Designing a nanobody against a PC4 domain protein

The target is a protein from unclassified Elusimicrobiota that contains a transcriptional coactivator p15 (PC4) C-terminal domain. The sequence used here may be just one domain of that protein.

Target sequence: MADKVISTFNKNSREKVRVMFTNYQNRDLLDIRACVETDEGLAPTKKGLTISIELIPKLREALEKAEKEIPVKKEEPAPKE

The site considered here spans several beta strands and their adjoining loops, with a mixture of charged, polar and hydrophobic side chains. The binder is a nanobody (VHH) of 117 residues, whose three variable loops are called CDR1, CDR2 and CDR3.

Starting design: QVQLVESGGGLVQSGDSLRLSCTASGRTSSIFFMGWYRQAPGKRRELVADISNFGIIEYADSVKGRFTISRDNTKDTVYLQMNSLKPEDTAVYYCNASTFPPDIDYWGKGTQVTVSS

Predicted structure:
Amino acid sequence: MADKVISTFNKNSREKVRVMFTNYQNRDLLDIRACVETDEGLAPTKKGLTISIELIPKLREALEKAEKEIPVKKEEPAPKE
Amino acid sequence: QVQLVESGGGLVQSGDSLRLSCTASGRTSSIFFMGWYRQAPGKRRELVADISNFGIIEYADSVKGRFTISRDNTKDTVYLQMNSLKPEDTAVYYCNASTFPPDIDYWGKGTQVTVSS
């Protein structure tokens, strides 16, 4: 499988998260990584992980569980008048 | 397989400078990140400095302004210039090289840096 960028989104003012498919020694991998913009495009940093593409469904399930655990910020109800 | 050989450690006085070097050999074509970690007695190994093939550098906050990492890709060698050394910098310094992708870490055996007051 040739390298293919699947998604990018901002991590902070300096970095983006890049999600891409890649291959290493005939193993198809998903790489999720903090990258910085350069004149030649996104450059990877050491902050990231690589997993086999067969593990993507397990990662999706874990992220769904994590999303349900996000704390909800409470606001005081405005008085009605 | 990648082998890493460090040099340049030693015993110095507070305020002195040292320069560490580390040369990678073996299957070095997949190395993307090189850097330095350190471990003092009773502490976890911590990042000191890291540099990518593209020259993206990260430093630990405790060494910013005092240490400078550089890399010679033609020699597969990384350097750490350590200025204004403090007793708190005393540690075993380990060279690290990482592939990408996947992230496989290789470690040197470490070199002792001791800074006396």

Residues are numbered sequentially along each chain, with no antibody numbering scheme. All structures and outcomes here come from a model that predicts structure, and none has been tested by experiment. Each mutant is made from the best design so far, called the current lead, and compared with it. The first lead is the starting design, which the model cannot place on the target with confidence.

1. Changing Phe33 to Ala in CDR1 is predicted to impair binding. The edit reduces an aromatic side chain to a methyl group. Neither the starting design nor this mutant has a reliable placement, so contacts cannot explain the difference. The starting design remains the current lead.

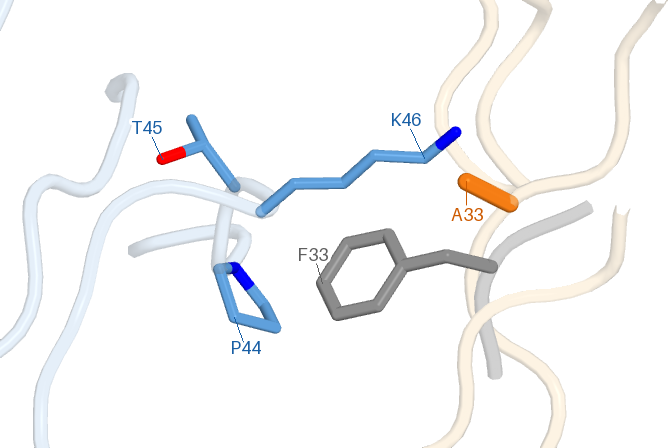
Phe33 to Ala, with the old side chain in gray, the new one in orange, and target residues Pro44, Thr45 and Lys46 in blue. Only one of the repeated predictions is pictured each time, with dashes for its possible hydrogen bonds; the discussion ignores those that don't recur across predictions.

2. This mutant combines Phe33 to Gln in CDR1 with Phe100 to Tyr and Asp103 to Val in CDR3. Predicted affinity rises sharply, and the binder gains a well-defined position. Its Tyr100 hydrogen bonds to target Arg18 and Asp31 and lies against Met20, Asp31, Arg33 and Pro44. Binder Val103 rests on target Arg33, while Gln33 only grazes target Lys46. Tyrosine plausibly suits this mixed surface by offering both a ring for packing and a hydroxyl for charged neighbors, but no single edit can be credited. All three are carried forward.

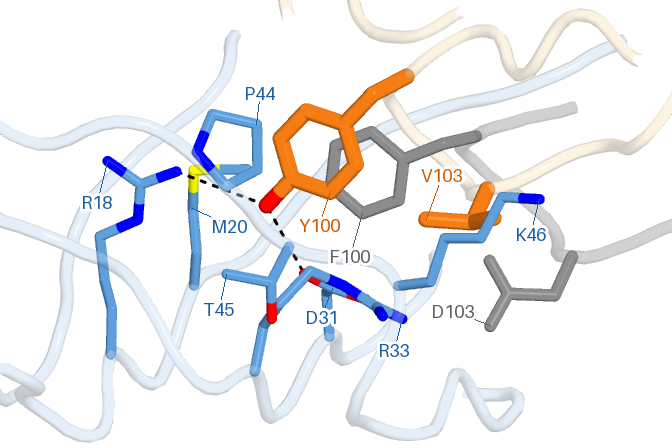
Phe100 to Tyr and Asp103 to Val, with target Arg18, Met20, Asp31, Arg33 and Pro44 to Lys46.

3. With Pro101 to Tyr in CDR3, the binder is much less likely to bind, by the model. The proline sits against target Met20 and Thr22, whereas the mutant has no dependable placement. Tyrosine may be too large here, or the loop may need the backbone restraint of proline. Pro101 stays.

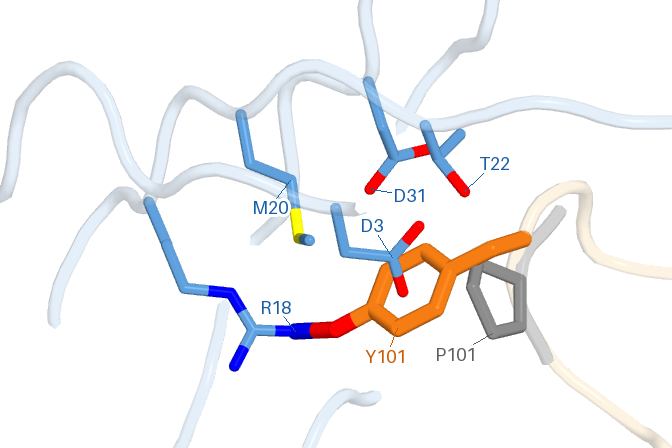
Pro101 to Tyr, with target Asp3, Arg18, Met20, Thr22 and Asp31.

4. Phe32 to Asn in CDR1, together with Ser98 to Arg and Tyr100 to Lys in CDR3, gives a large predicted loss. In the current lead, Phe32 covers target Pro44 and Thr45, Ser98 hydrogen bonds to target Lys46, and Tyr100 supplies both packing and hydrogen bonds. The model cannot settle on a position for the mutant. Removing both aromatic rings is a plausible cause, though the edits cannot be separated, and none is kept.

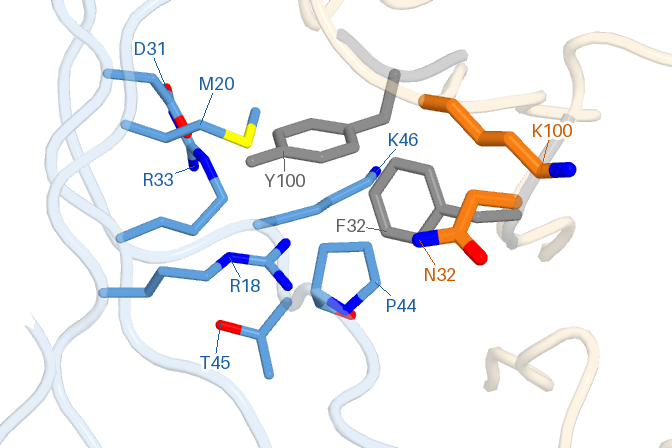
Tyr100 to Lys and Phe32 to Asn, laid onto the earlier design's pose, with target Arg18, Met20, Asp31, Arg33 and Pro44 to Lys46.

5. Pro102 to Ile in CDR3 is expected to hurt. Proline contacts target Tyr24, Leu29 and Thr50, and isoleucine keeps only Tyr24 and Leu29. Elsewhere, binder Phe32 leaves target Pro44, binder Phe54 moves from target Thr38 to Pro44, and binder Tyr37 loses its hydrogen bond to target Lys46. New packing of binder Ser30 on target Tyr24 and binder Ser98 on Lys46 apparently does not compensate. The current lead is unchanged.

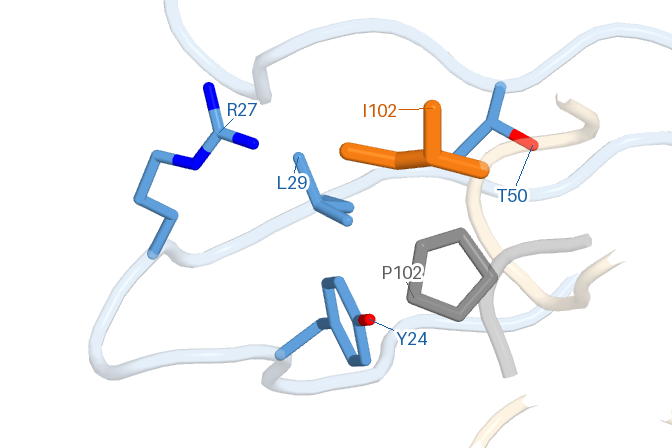
Pro102 to Ile, with target Tyr24, Arg27, Leu29 and Thr50.

6. After Ser98 to Glu in CDR3, predicted affinity falls steeply. Serine hydrogen bonds to target Lys46, so an acid might seem a natural replacement, yet the mutant has no reliable placement. Binder Asp105 already pairs with that lysine, and another negative charge nearby may be unfavorable. The edit is dropped.

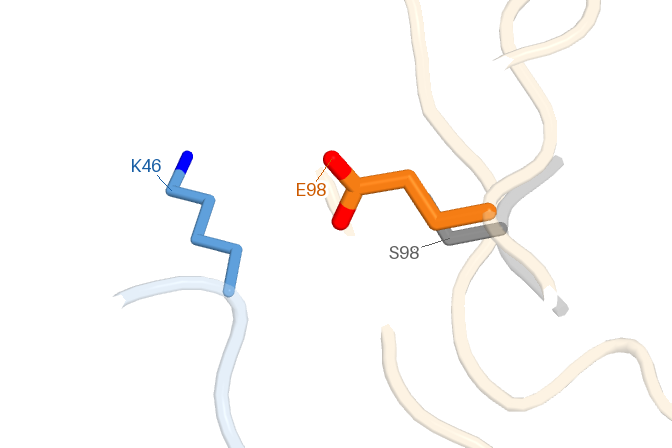
Ser98 to Glu, with target Lys46.

7. Phe54 to Val in CDR2 is predicted to improve binding. Valine touches the same target residues as phenylalanine, Thr38 and Ala43, while binder Tyr37 loses its hydrogen bond to target Lys46. A compact side chain may fit more easily against these small residues, but the contacts do not clearly explain the gain. This mutant becomes the current lead.

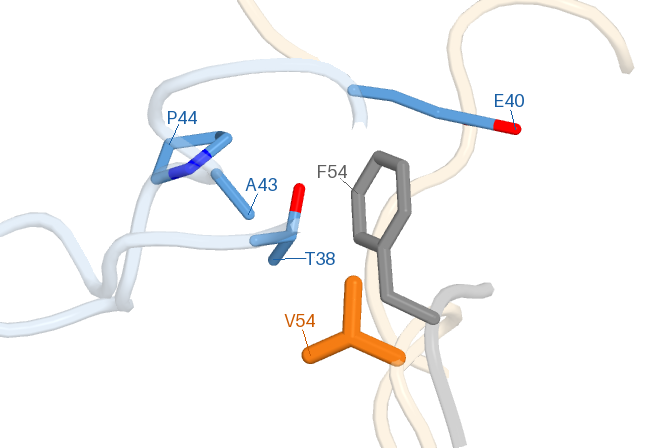
Phe54 to Val, with target Thr38, Glu40, Ala43 and Pro44.

8. Ser98 to Lys in CDR3 brings a predicted gain. The serine's hydrogen bond to target Lys46 gives way to packing against it, and Lys46 trades its salt bridge with binder Asp105 for bridges with Asp50 and Glu58 in CDR2. Binder Val54 loses contact with target Ala43, as does binder Pro102 with target Thr50. Although like charges repel, the new lysine may help by steering Lys46 toward the CDR2 acids. Lys98 joins the current lead.

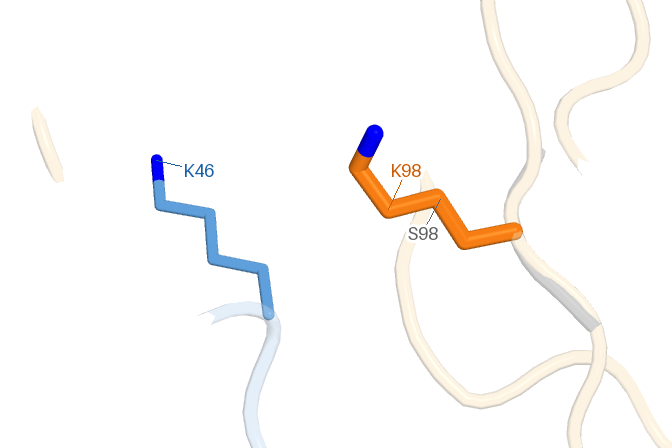
Ser98 to Lys, with target Lys46.

9. Val103 to Asn in CDR3 is expected to hurt badly. Valine leans on target Arg33, and with asparagine the model is no longer sure where the binder sits. An arginine offers nonpolar surface as well as charge, which probably suits valine better than a polar amide. Val103 is retained.

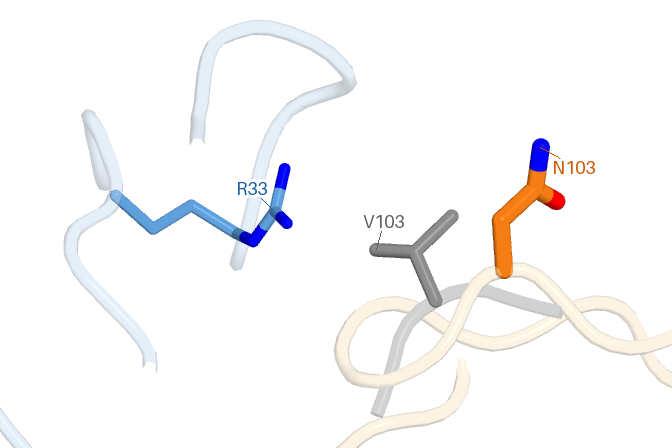
Val103 to Asn, with target Arg33.

10. Changing Asp50 to Ile in CDR2 makes the design far less likely to bind, by the model. Aspartate forms a salt bridge with target Lys46, which isoleucine cannot do, and the mutant lacks a convincing placement. The likely lesson is that this lysine needs a countercharge here. The current lead keeps Asp50.

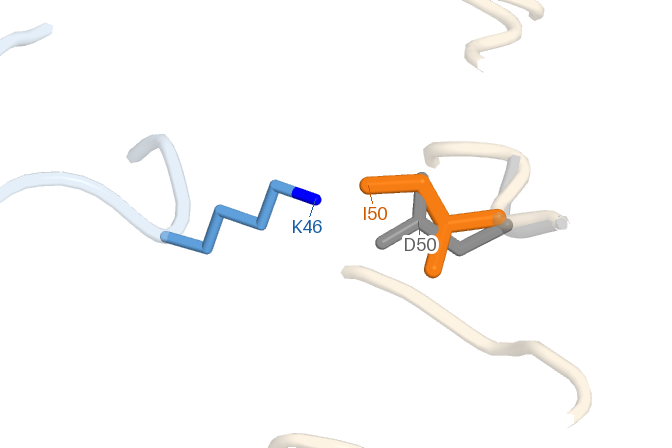
Asp50 to Ile, laid onto the earlier design's pose, with target Lys46.

11. Pro101 to Ile in CDR3 produces a large predicted loss. The binder shifts, and isoleucine meets target Tyr24, Asp31 and Thr50 instead of Met20 and Thr22. Binder Arg27 and Asn53 gain hydrogen bonds to the target backbone at Asn23 and Pro44, respectively, and Val54 replaces Ile56 against target Val36. However, binder Phe32 leaves Pro44, and the bridge from Asp50 to target Lys46 breaks. As with tyrosine, the result suggests that proline's compact shape or rigidity holds the interface in register. The edit is discarded.

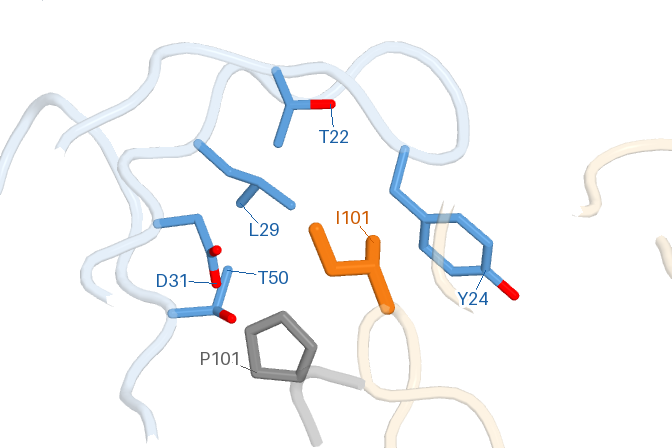
Pro101 to Ile, with the old binder laid onto the new pose beside target Thr22, Tyr24, Leu29, Asp31 and Thr50.

12. With Phe32 to Gly in CDR1, predicted affinity drops sharply. The ring lies across target Pro44, Thr45 and Lys46, and without it the binder has no clear position. Glycine removes the packing surface and also loosens the backbone, and either effect could contribute. Phe32 stays.

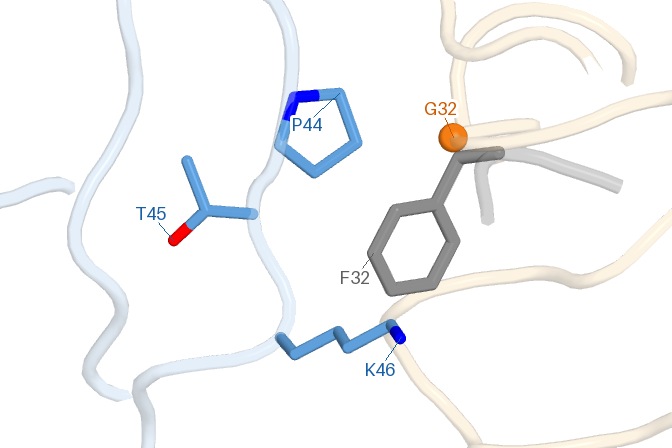
Phe32 to Gly, with target Pro44, Thr45 and Lys46.

13. Ile104 to Trp in CDR3 is predicted to impair binding severely. Isoleucine nestles against target Tyr24, but the tryptophan mutant cannot be placed reliably. An aromatic partner for tyrosine is reasonable in principle, so the trouble may be the size or shape of the indole ring. The current lead stands.

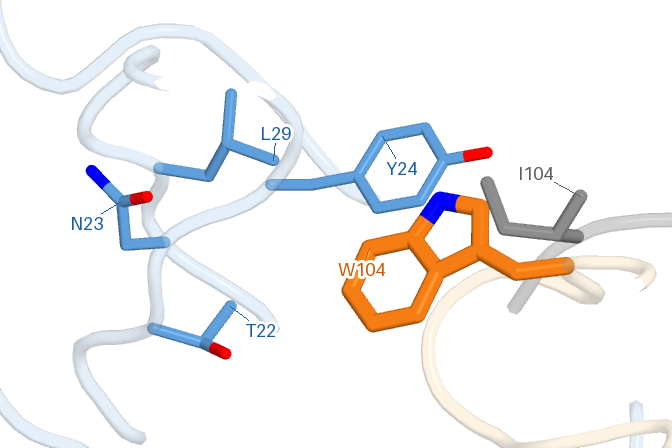
Ile104 to Trp, with target Thr22, Asn23, Tyr24 and Leu29.

14. Ile104 to Met, at the same CDR3 position, gives a large predicted loss. Methionine is hydrophobic and close to isoleucine in size, yet the arrangement against target Tyr24 gives way to an uncertain placement. Bulk alone therefore cannot explain both mutants, and the stiffer, branched shape of isoleucine may be what matters. Ile104 is kept.

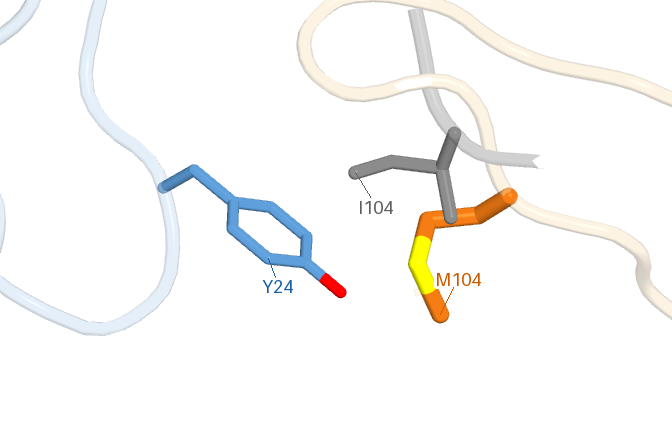
Ile104 to Met, with target Tyr24.

15. Glu58 to Gln in CDR2 is expected to hurt greatly. Glutamate forms a salt bridge with target Lys46, and with glutamine the model loses confidence in the complex. Because the edit nearly preserves shape while removing charge, it points to the charge as the important feature. Glu58 remains.

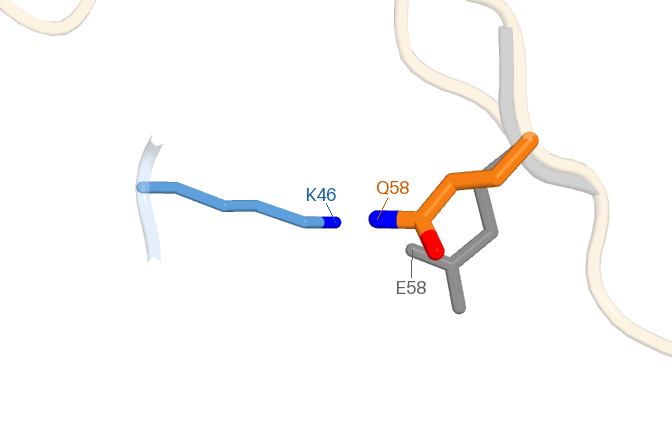
Glu58 to Gln, laid onto the earlier design's pose, with target Lys46.

16. Pro102 to Gln in CDR3 leaves the design much less likely to bind, by the model. Proline fits against target Thr22, Tyr24 and Leu29. Glutamine keeps Tyr24 and hydrogen bonds to Thr22 and the backbone of target Asn23, but gives up Leu29. Binder Tyr100 meanwhile gains packing on target Arg18 and loses both its hydrogen bond and its packing with Asp31. Isoleucine and glutamine each disturb contacts elsewhere, suggesting that this proline sets the loop's shape. The edit is not kept.

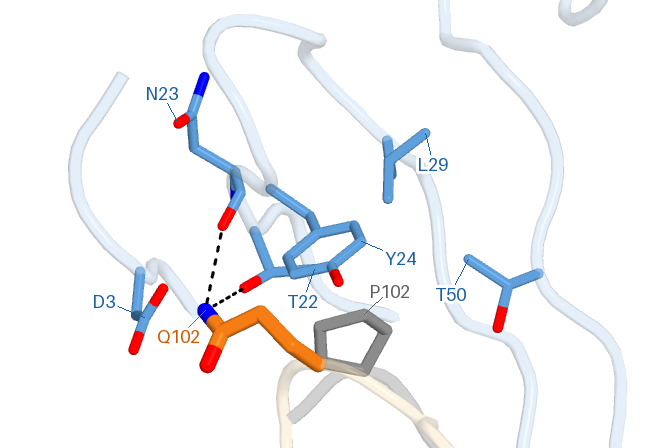
Pro102 to Gln, with target Asp3, Thr22, Asn23, Tyr24, Leu29 and Thr50.

The best design overall is mutant 8, which carries Phe33 to Gln, Phe54 to Val, Ser98 to Lys, Phe100 to Tyr and Asp103 to Val. The model places it confidently and finds it far more likely to bind than the starting design.

Final design: QVQLVESGGGLVQSGDSLRLSCTASGRTSSIFQMGWYRQAPGKRRELVADISNVGIIEYADSVKGRFTISRDNTKDTVYLQMNSLKPEDTAVYYCNAKTYPPVIDYWGKGTQVTVSS

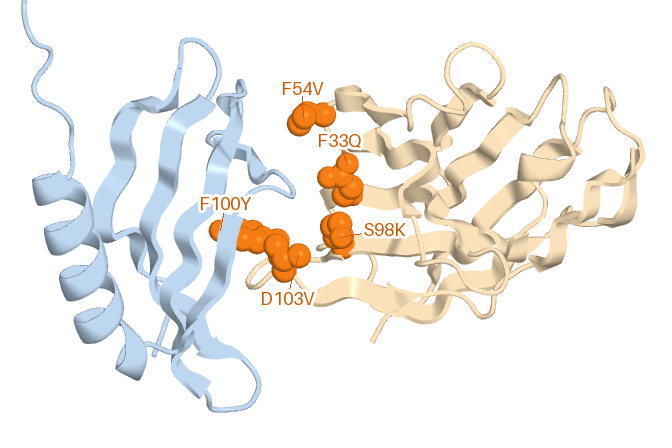
The whole final complex, with the target in pale blue, the binder in pale orange, and side chains that differ from the start as orange spheres.

On the target's strands, the predictions favor a closely fitting, mostly nonpolar CDR3. Binder Tyr100 offers hydrogen bonds to target Arg18 and Asp31 along with broad packing, although its contribution is never tested alone. Prolines are preferred at binder positions 101 and 102, where together they cover target Met20, Thr22, Tyr24 and Leu29. Branched hydrophobic side chains suit the next positions, with Val103 on target Arg33 and Ile104 on target Tyr24.

Around the target loop bearing Lys46, the predictions favor an aromatic ring at binder position 32, acids at 50 and 58, and lysine over serine or glutamate at 98. Binder Gln33 also contacts Lys46, Ile56 rests on target Val36, and valine is preferred to phenylalanine at 54.

By the model, the edits to avoid are those that neutralize either CDR2 acid, put an acid at 98, strip the ring from 32, replace either proline, make 103 polar, or put a bulkier or more flexible side chain at 104. Added hydrogen bonds are not predicted to pay off here when they come at the cost of the existing fit.